Biochemist: The target is a four helix bundle protein from Chloroflexales: MTPFEQQLMERLEDYALRIIAVYNALPDYPASGHQVAQVLGKQLLRSGTSVGANYAEAIRSHSLADKAARQQICIKELEETAYWLRLLVKADLIAALRLESLLAETSELTAIFVASVCKLKNET

The starting binder is a nanobody, numbered sequentially along its chain: QVQLVESGGGLVQAGGSLRLSCVVSGSISSDDLVGWYRQAPGKQRELVAAISGKGNTYYVDSVKGRFTISKDNAKKTVYLQMNSLKPEDTADYFCNLRNGITGEGDVWGQGTQVTVSS

Predicted complex (target, then binder):
Amino acid sequence: MTPFEQQLMERLEDYALRIIAVYNALPDYPASGHQVAQVLGKQLLRSGTSVGANYAEAIRSHSLADKAARQQICIKELEETAYWLRLLVKADLIAALRLESLLAETSELTAIFVASVCKLKNET
Amino acid sequence: QVQLVESGGGLVQAGGSLRLSCVVSGSISSDDLVGWYRQAPGKQRELVAAISGKGNTYYVDSVKGRFTISKDNAKKTVYLQMNSLKPEDTADYFCNLRNGITGEGDVWGQGTQVTVSS
Repeated sequence: MTPFEQQLMERLEDYALRIIAVYNALPDYPASGHQVAQVLGKQLLRSGTSVGANYAEAIRSHSLADKAARQQICIKELEETAYWLRLLVKADLIAALRLESLLAETSELTAIFVASVCKLKNET
Repeated sequence: QVQLVESGGGLVQAGGSLRLSCVVSGSISSDDLVGWYRQAPGKQRELVAAISGKGNTYYVDSVKGRFTISKDNAKKTVYLQMNSLKPEDTADYFCNLRNGITGEGDVWGQGTQVTVSS
């Protein structure tokens, strides 16, 4: 595992912890909106924590095609996570300002994986 | 300004236990996250366990069932109970505090060494 891969894994674990922190900050029983927050929050947890899991699989792969396919899944999960984060804001379940830096990080990670997939596909 | 001081490291035989302490010289809000990280020689720092101000915990798979993170709000201390220690747990252990959502206020301790002999 390269230093770049190690740093990215750490960054993705940190990202997952931030996603969990968002979930824990959502309205909880008996606050208004807690039922919607629970449903949307579970979707956010699944997609946001799956990014690092898929990248871990990509690191272990010996096939360039499988590495690219796994990282494409990371992109898909990041795009879905961005959707859930924005929906939570539009549903008035968490303030936009609290999610600003996490949305920026989501976009940055997406760009990293897009560049990586592009490079891997050019190598095949 | 928040400061973190780790203690409780040392030399222990495989299968043994240690309890690390992280004393926080400041307030921990409900949005804050306190994490234990470790760094083995020649490796990058990696997350081990984390606890939120509300008491929610997270563990990496390699330590699940062996390590327990907890806090004592009165003592402003976060603990890492490490049981069934293995040689691969040998590392410098660091405490970190930051806002759990934004990542702001990132503060690190000086570290405490854990050495597990076989």

Structural biologist: Every structure and binding effect we discuss is a computed prediction, with nothing measured.

Biochemist: The first design is L33→F, in CDR1, where the leucine rests against target L17. What happens?

Structural biologist: It is predicted to be harmless, with no clear gain, so the starting nanobody remains the current lead. Phenylalanine keeps the L17 contact and also reaches target A21, suggesting room for a larger hydrophobic group.

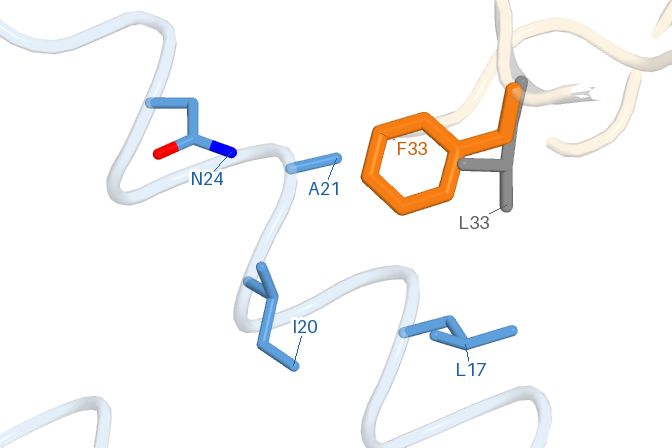
L33→F beside target L17, I20, A21 and N24, with the old side chain gray, the new one orange and target residues blue. Dashes in these pictures mark polar contacts in a single prediction; only those that persist from model to model count as bonds in the text.

Biochemist: What about R98→L/I101→D, in CDR3? Binder R98 forms a salt bridge with target D14. I101 lies against target A21, V22 and R98, and makes a backbone hydrogen bond to target R18.

Structural biologist: Predicted binding is weaker, and no reliable bound structure emerges. Losing the salt bridge or putting a charge against nonpolar residues could each be responsible.

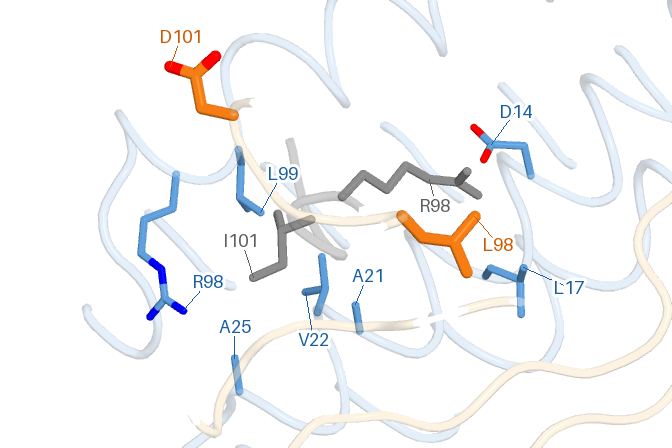
R98→L/I101→D overlaid on the lead's pose, near target D14, L17, A21, V22 and R98.

Biochemist: And L33→D/R98→K, changing the residues that meet target L17 and D14?

Structural biologist: That is predicted to impair binding, leaving the nanobody's placement uncertain. Aspartate seems a poor neighbor for a leucine, and lysine keeps the charge but lacks arginine's reach and hydrogen bonding geometry. Their effects can't be separated.

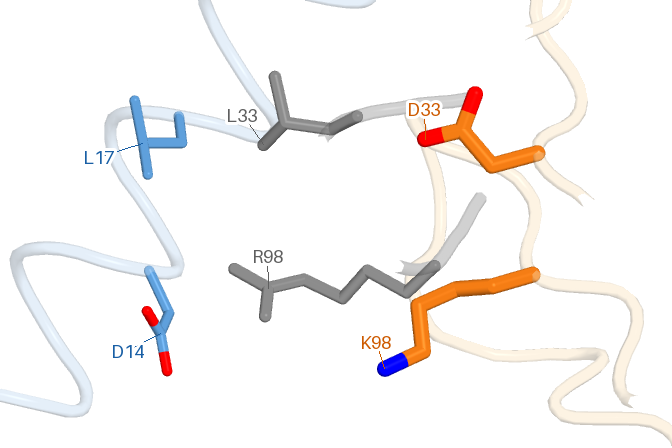
L33→D/R98→K with target D14 and L17.

Biochemist: Next is N56→S/G100→Y. N56, in CDR2, hydrogen bonds to target N24, while G100, in CDR3, only grazes target L17, R18 and A21.

Structural biologist: The pair is expected to reduce affinity, and gives no dependable pose. Serine may be too short to keep the hydrogen bond, or tyrosine may disturb the loop.

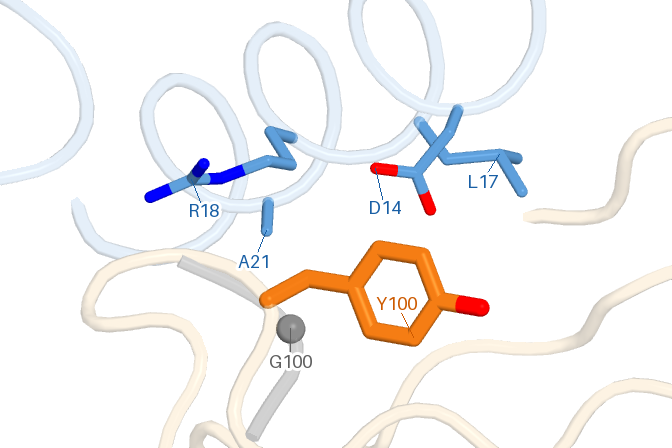
G100→Y with target D14, L17, R18 and A21.

Biochemist: How does N56→S/G100→H fare, at the same two sites?

Structural biologist: It is predicted to be harmful, with the docking again unresolved. Both designs carry the serine, so I can't blame either ring alone.

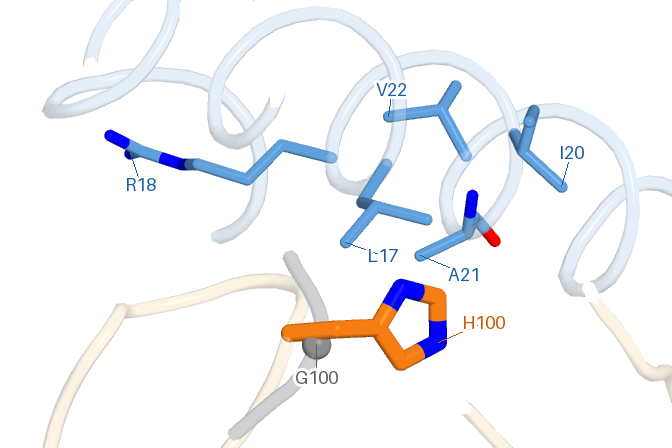
G100→H superimposed on the lead's pose, among target L17, R18, I20, A21 and V22.

Biochemist: K54→L/G100→I pairs that glycine with CDR2's K54, which hydrogen bonds to the backbone of target N24. What follows?

Structural biologist: Weaker predicted binding, without a trustworthy complex. Leucine's side chain cannot donate that bond, and isoleucine may restrict CDR3.

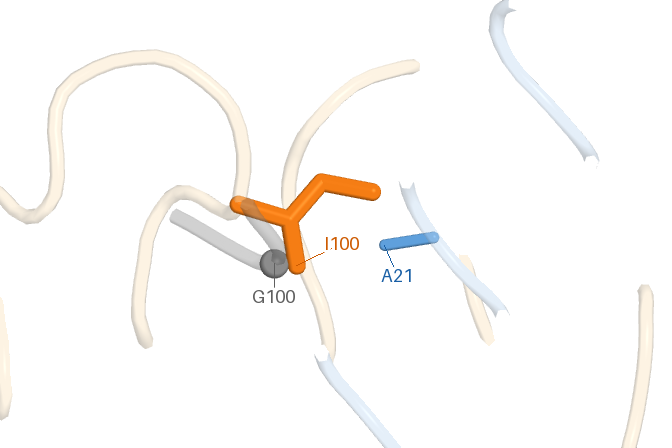
G100→I placed on the lead's pose, next to target A21.

Biochemist: What does G100→V do alone, at that lightly contacting position?

Structural biologist: This mutation by itself is predicted to impair binding, and the pose is uncertain. Glycine permits backbone shapes that a beta-branched residue resists, which may matter in this loop.

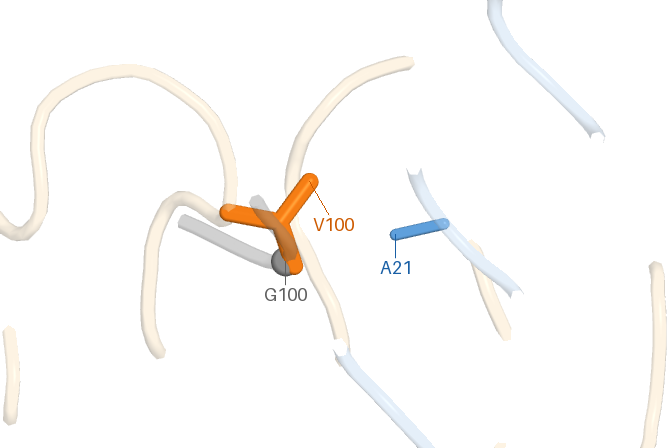
G100→V overlaid on the lead's pose, beside target A21.

Biochemist: Y58, in CDR2, sits against target L17. What about Y58→R?

Structural biologist: Expected affinity falls, and the model finds no convincing arrangement. A flexible, charged side chain probably covers that leucine less well than an aromatic ring.

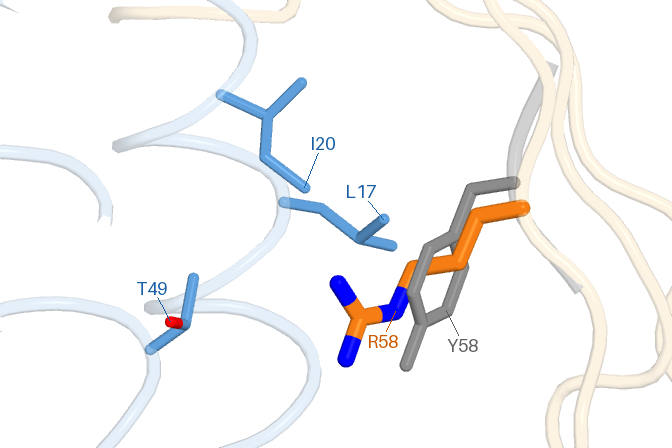
Y58→R with target L17, I20 and T49.

Biochemist: L33→F/K54→R alters the contacts with target L17 and the N24 backbone. How does it compare?

Structural biologist: It is predicted to be harmful, with no settled pose. Since L33→F alone was tolerated, suspicion falls on the arginine or the combination. The starting nanobody is still the current lead.

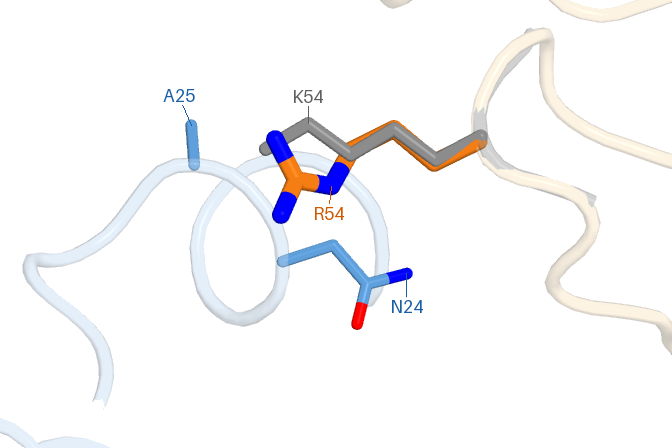
K54→R superimposed on the lead's pose, near target N24 and A25.

Biochemist: Now N99→D/I101→L, in CDR3. N99 has no consistent target contact, and I101 meets target R18, A21, V22 and R98.

Structural biologist: Predicted binding is much stronger, and this becomes the current lead. L101 keeps isoleucine's contacts, and D99 makes no lasting one. Around target N24, binder S30 and K54 gain backbone hydrogen bonds and S52 gains packing, while N56 loses its hydrogen bond. The loop may reseat the nanobody, but the local contacts don't explain the gain, and neither mutation can claim it alone.

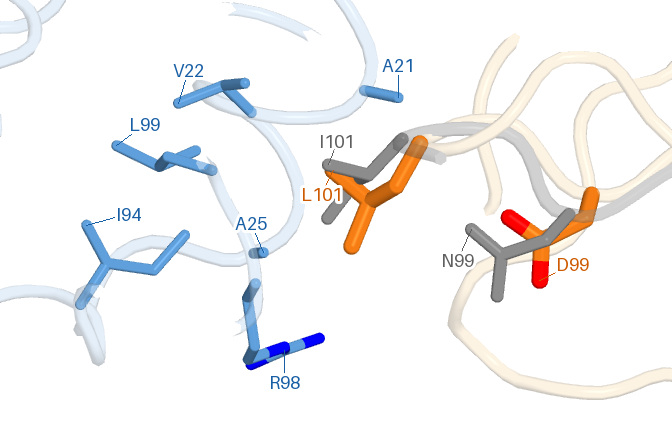
N99→D/I101→L with target A21, V22, A25, I94, R98 and L99.

Biochemist: On that lead, G100 still just brushes target L17, R18 and A21. What does G100→F do?

Structural biologist: It is expected to reduce affinity sharply, and no reliable pose remains. Perhaps the ring cannot settle with the rest of the interface arranged as it is here.

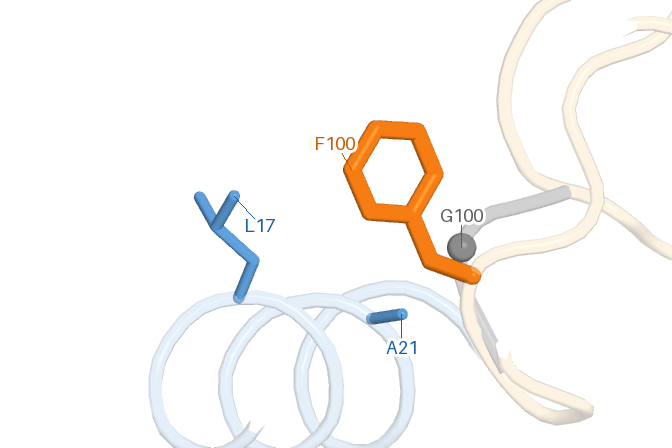
G100→F beside target L17 and A21.

Biochemist: And R98→Y, at the binder's salt bridge to target D14?

Structural biologist: Predicted binding is far weaker, with the complex poorly defined. Tyrosine cannot supply the positive charge, and this single mutation supports the idea that the bridge anchors the binder.

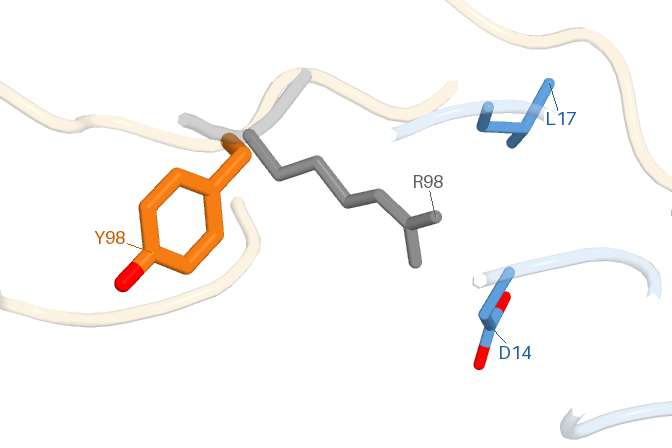
R98→Y laid over the lead's pose, with target D14 and L17.

Biochemist: In the current lead, N56 leans on target Y23. What about N56→T?

Structural biologist: That is predicted to be helpful, and it becomes the current lead. T56 contacts target I20 instead, where its methyl group plausibly suits the hydrophobic surface.

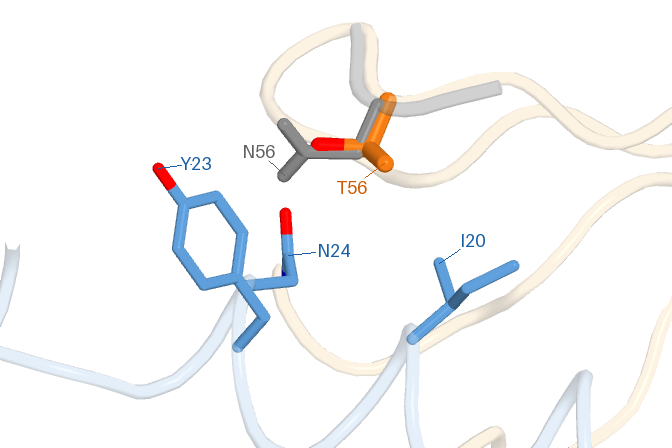
N56→T with target I20, Y23 and N24.

Biochemist: Then Y58→F/G100→F. Y58 now covers target A16, L17 and I20, and G100 skims target L17, R18 and A21.

Structural biologist: Together they are predicted to improve binding, giving a new current lead. F58 keeps the same partners, and F100 packs against target L17 and R18. Binder L33 gains target A21, T56 gains target L45, and framework D61 forms a salt bridge with target R60. L101 loses its bond to target R18 and its contact with target R98.

G100→F was strongly unfavorable on the earlier lead, so context matters. T56, removal of the Y58 hydroxyl, or both may allow a shift that accommodates the ring.

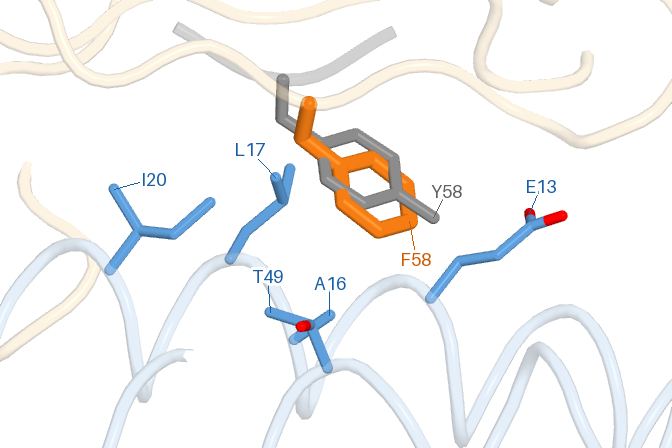
Y58→F with target E13, A16, L17, I20 and T49.

Biochemist: What about T56→M/L101→Y? T56 touches target I20 and L45, and L101 touches target A21 and V22.

Structural biologist: The pair is predicted to impair binding severely, with no credible pose, so the current lead stands. Both replacements are larger, and either might crowd its site.

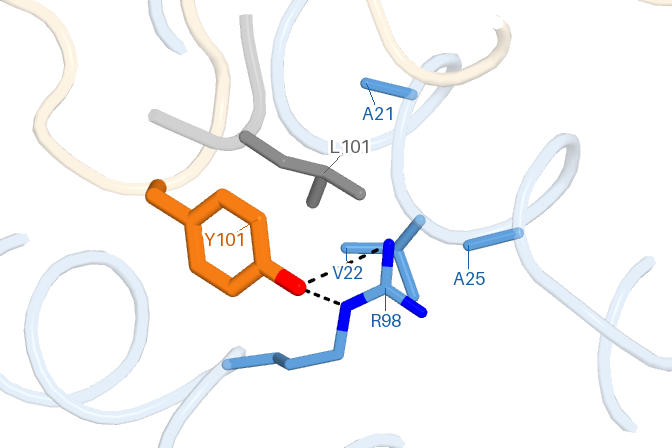
L101→Y with target A21, V22, A25 and R98.

Biochemist: Which design is best overall?

Structural biologist: The one carrying N56→T/Y58→F/N99→D/G100→F/I101→L. Its interface is confidently modelled, and its predicted binding is far stronger than at the start: QVQLVESGGGLVQAGGSLRLSCVVSGSISSDDLVGWYRQAPGKQRELVAAISGKGTTFYVDSVKGRFTISKDNAKKTVYLQMNSLKPEDTADYFCNLRDFLTGEGDVWGQGTQVTVSS

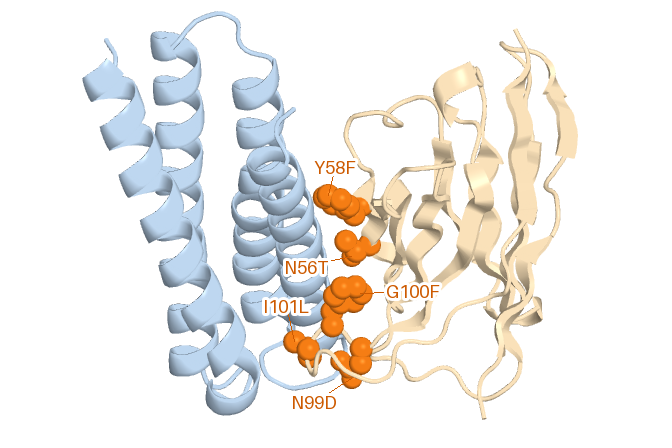
The final complex, with the target pale blue, the binder pale orange and the side chains that differ from the start as orange spheres.

Biochemist: What does this target want from a binder?

Structural biologist: The predictions favor hydrophobic cover over target A16, L17, I20, A21 and V22. Binder L33, L47, A50, F58 and F100 surround target L17, while compact T56 meets I20 and aliphatic L101 meets A21 and V22. Phenylalanine is tolerated alone at binder position 33, but is favored at 100 only in the design with T56 and F58. D99 accompanies L101, though its own contribution is unknown.

Around that patch, they favor polar anchors: binder R98 with target D14, binder D31 with target R98, and binder D61 with target R60. Binder S30, S52, G53 and K54 hydrogen bond to target N24, largely through backbone.

They disfavor replacing binder R98, putting arginine at 58, or introducing valine or phenylalanine at 100 alone. On the less certain evidence of paired mutations, they also argue against aspartate at 33 or 101, replacing K54, and enlarging 56 and 101 together.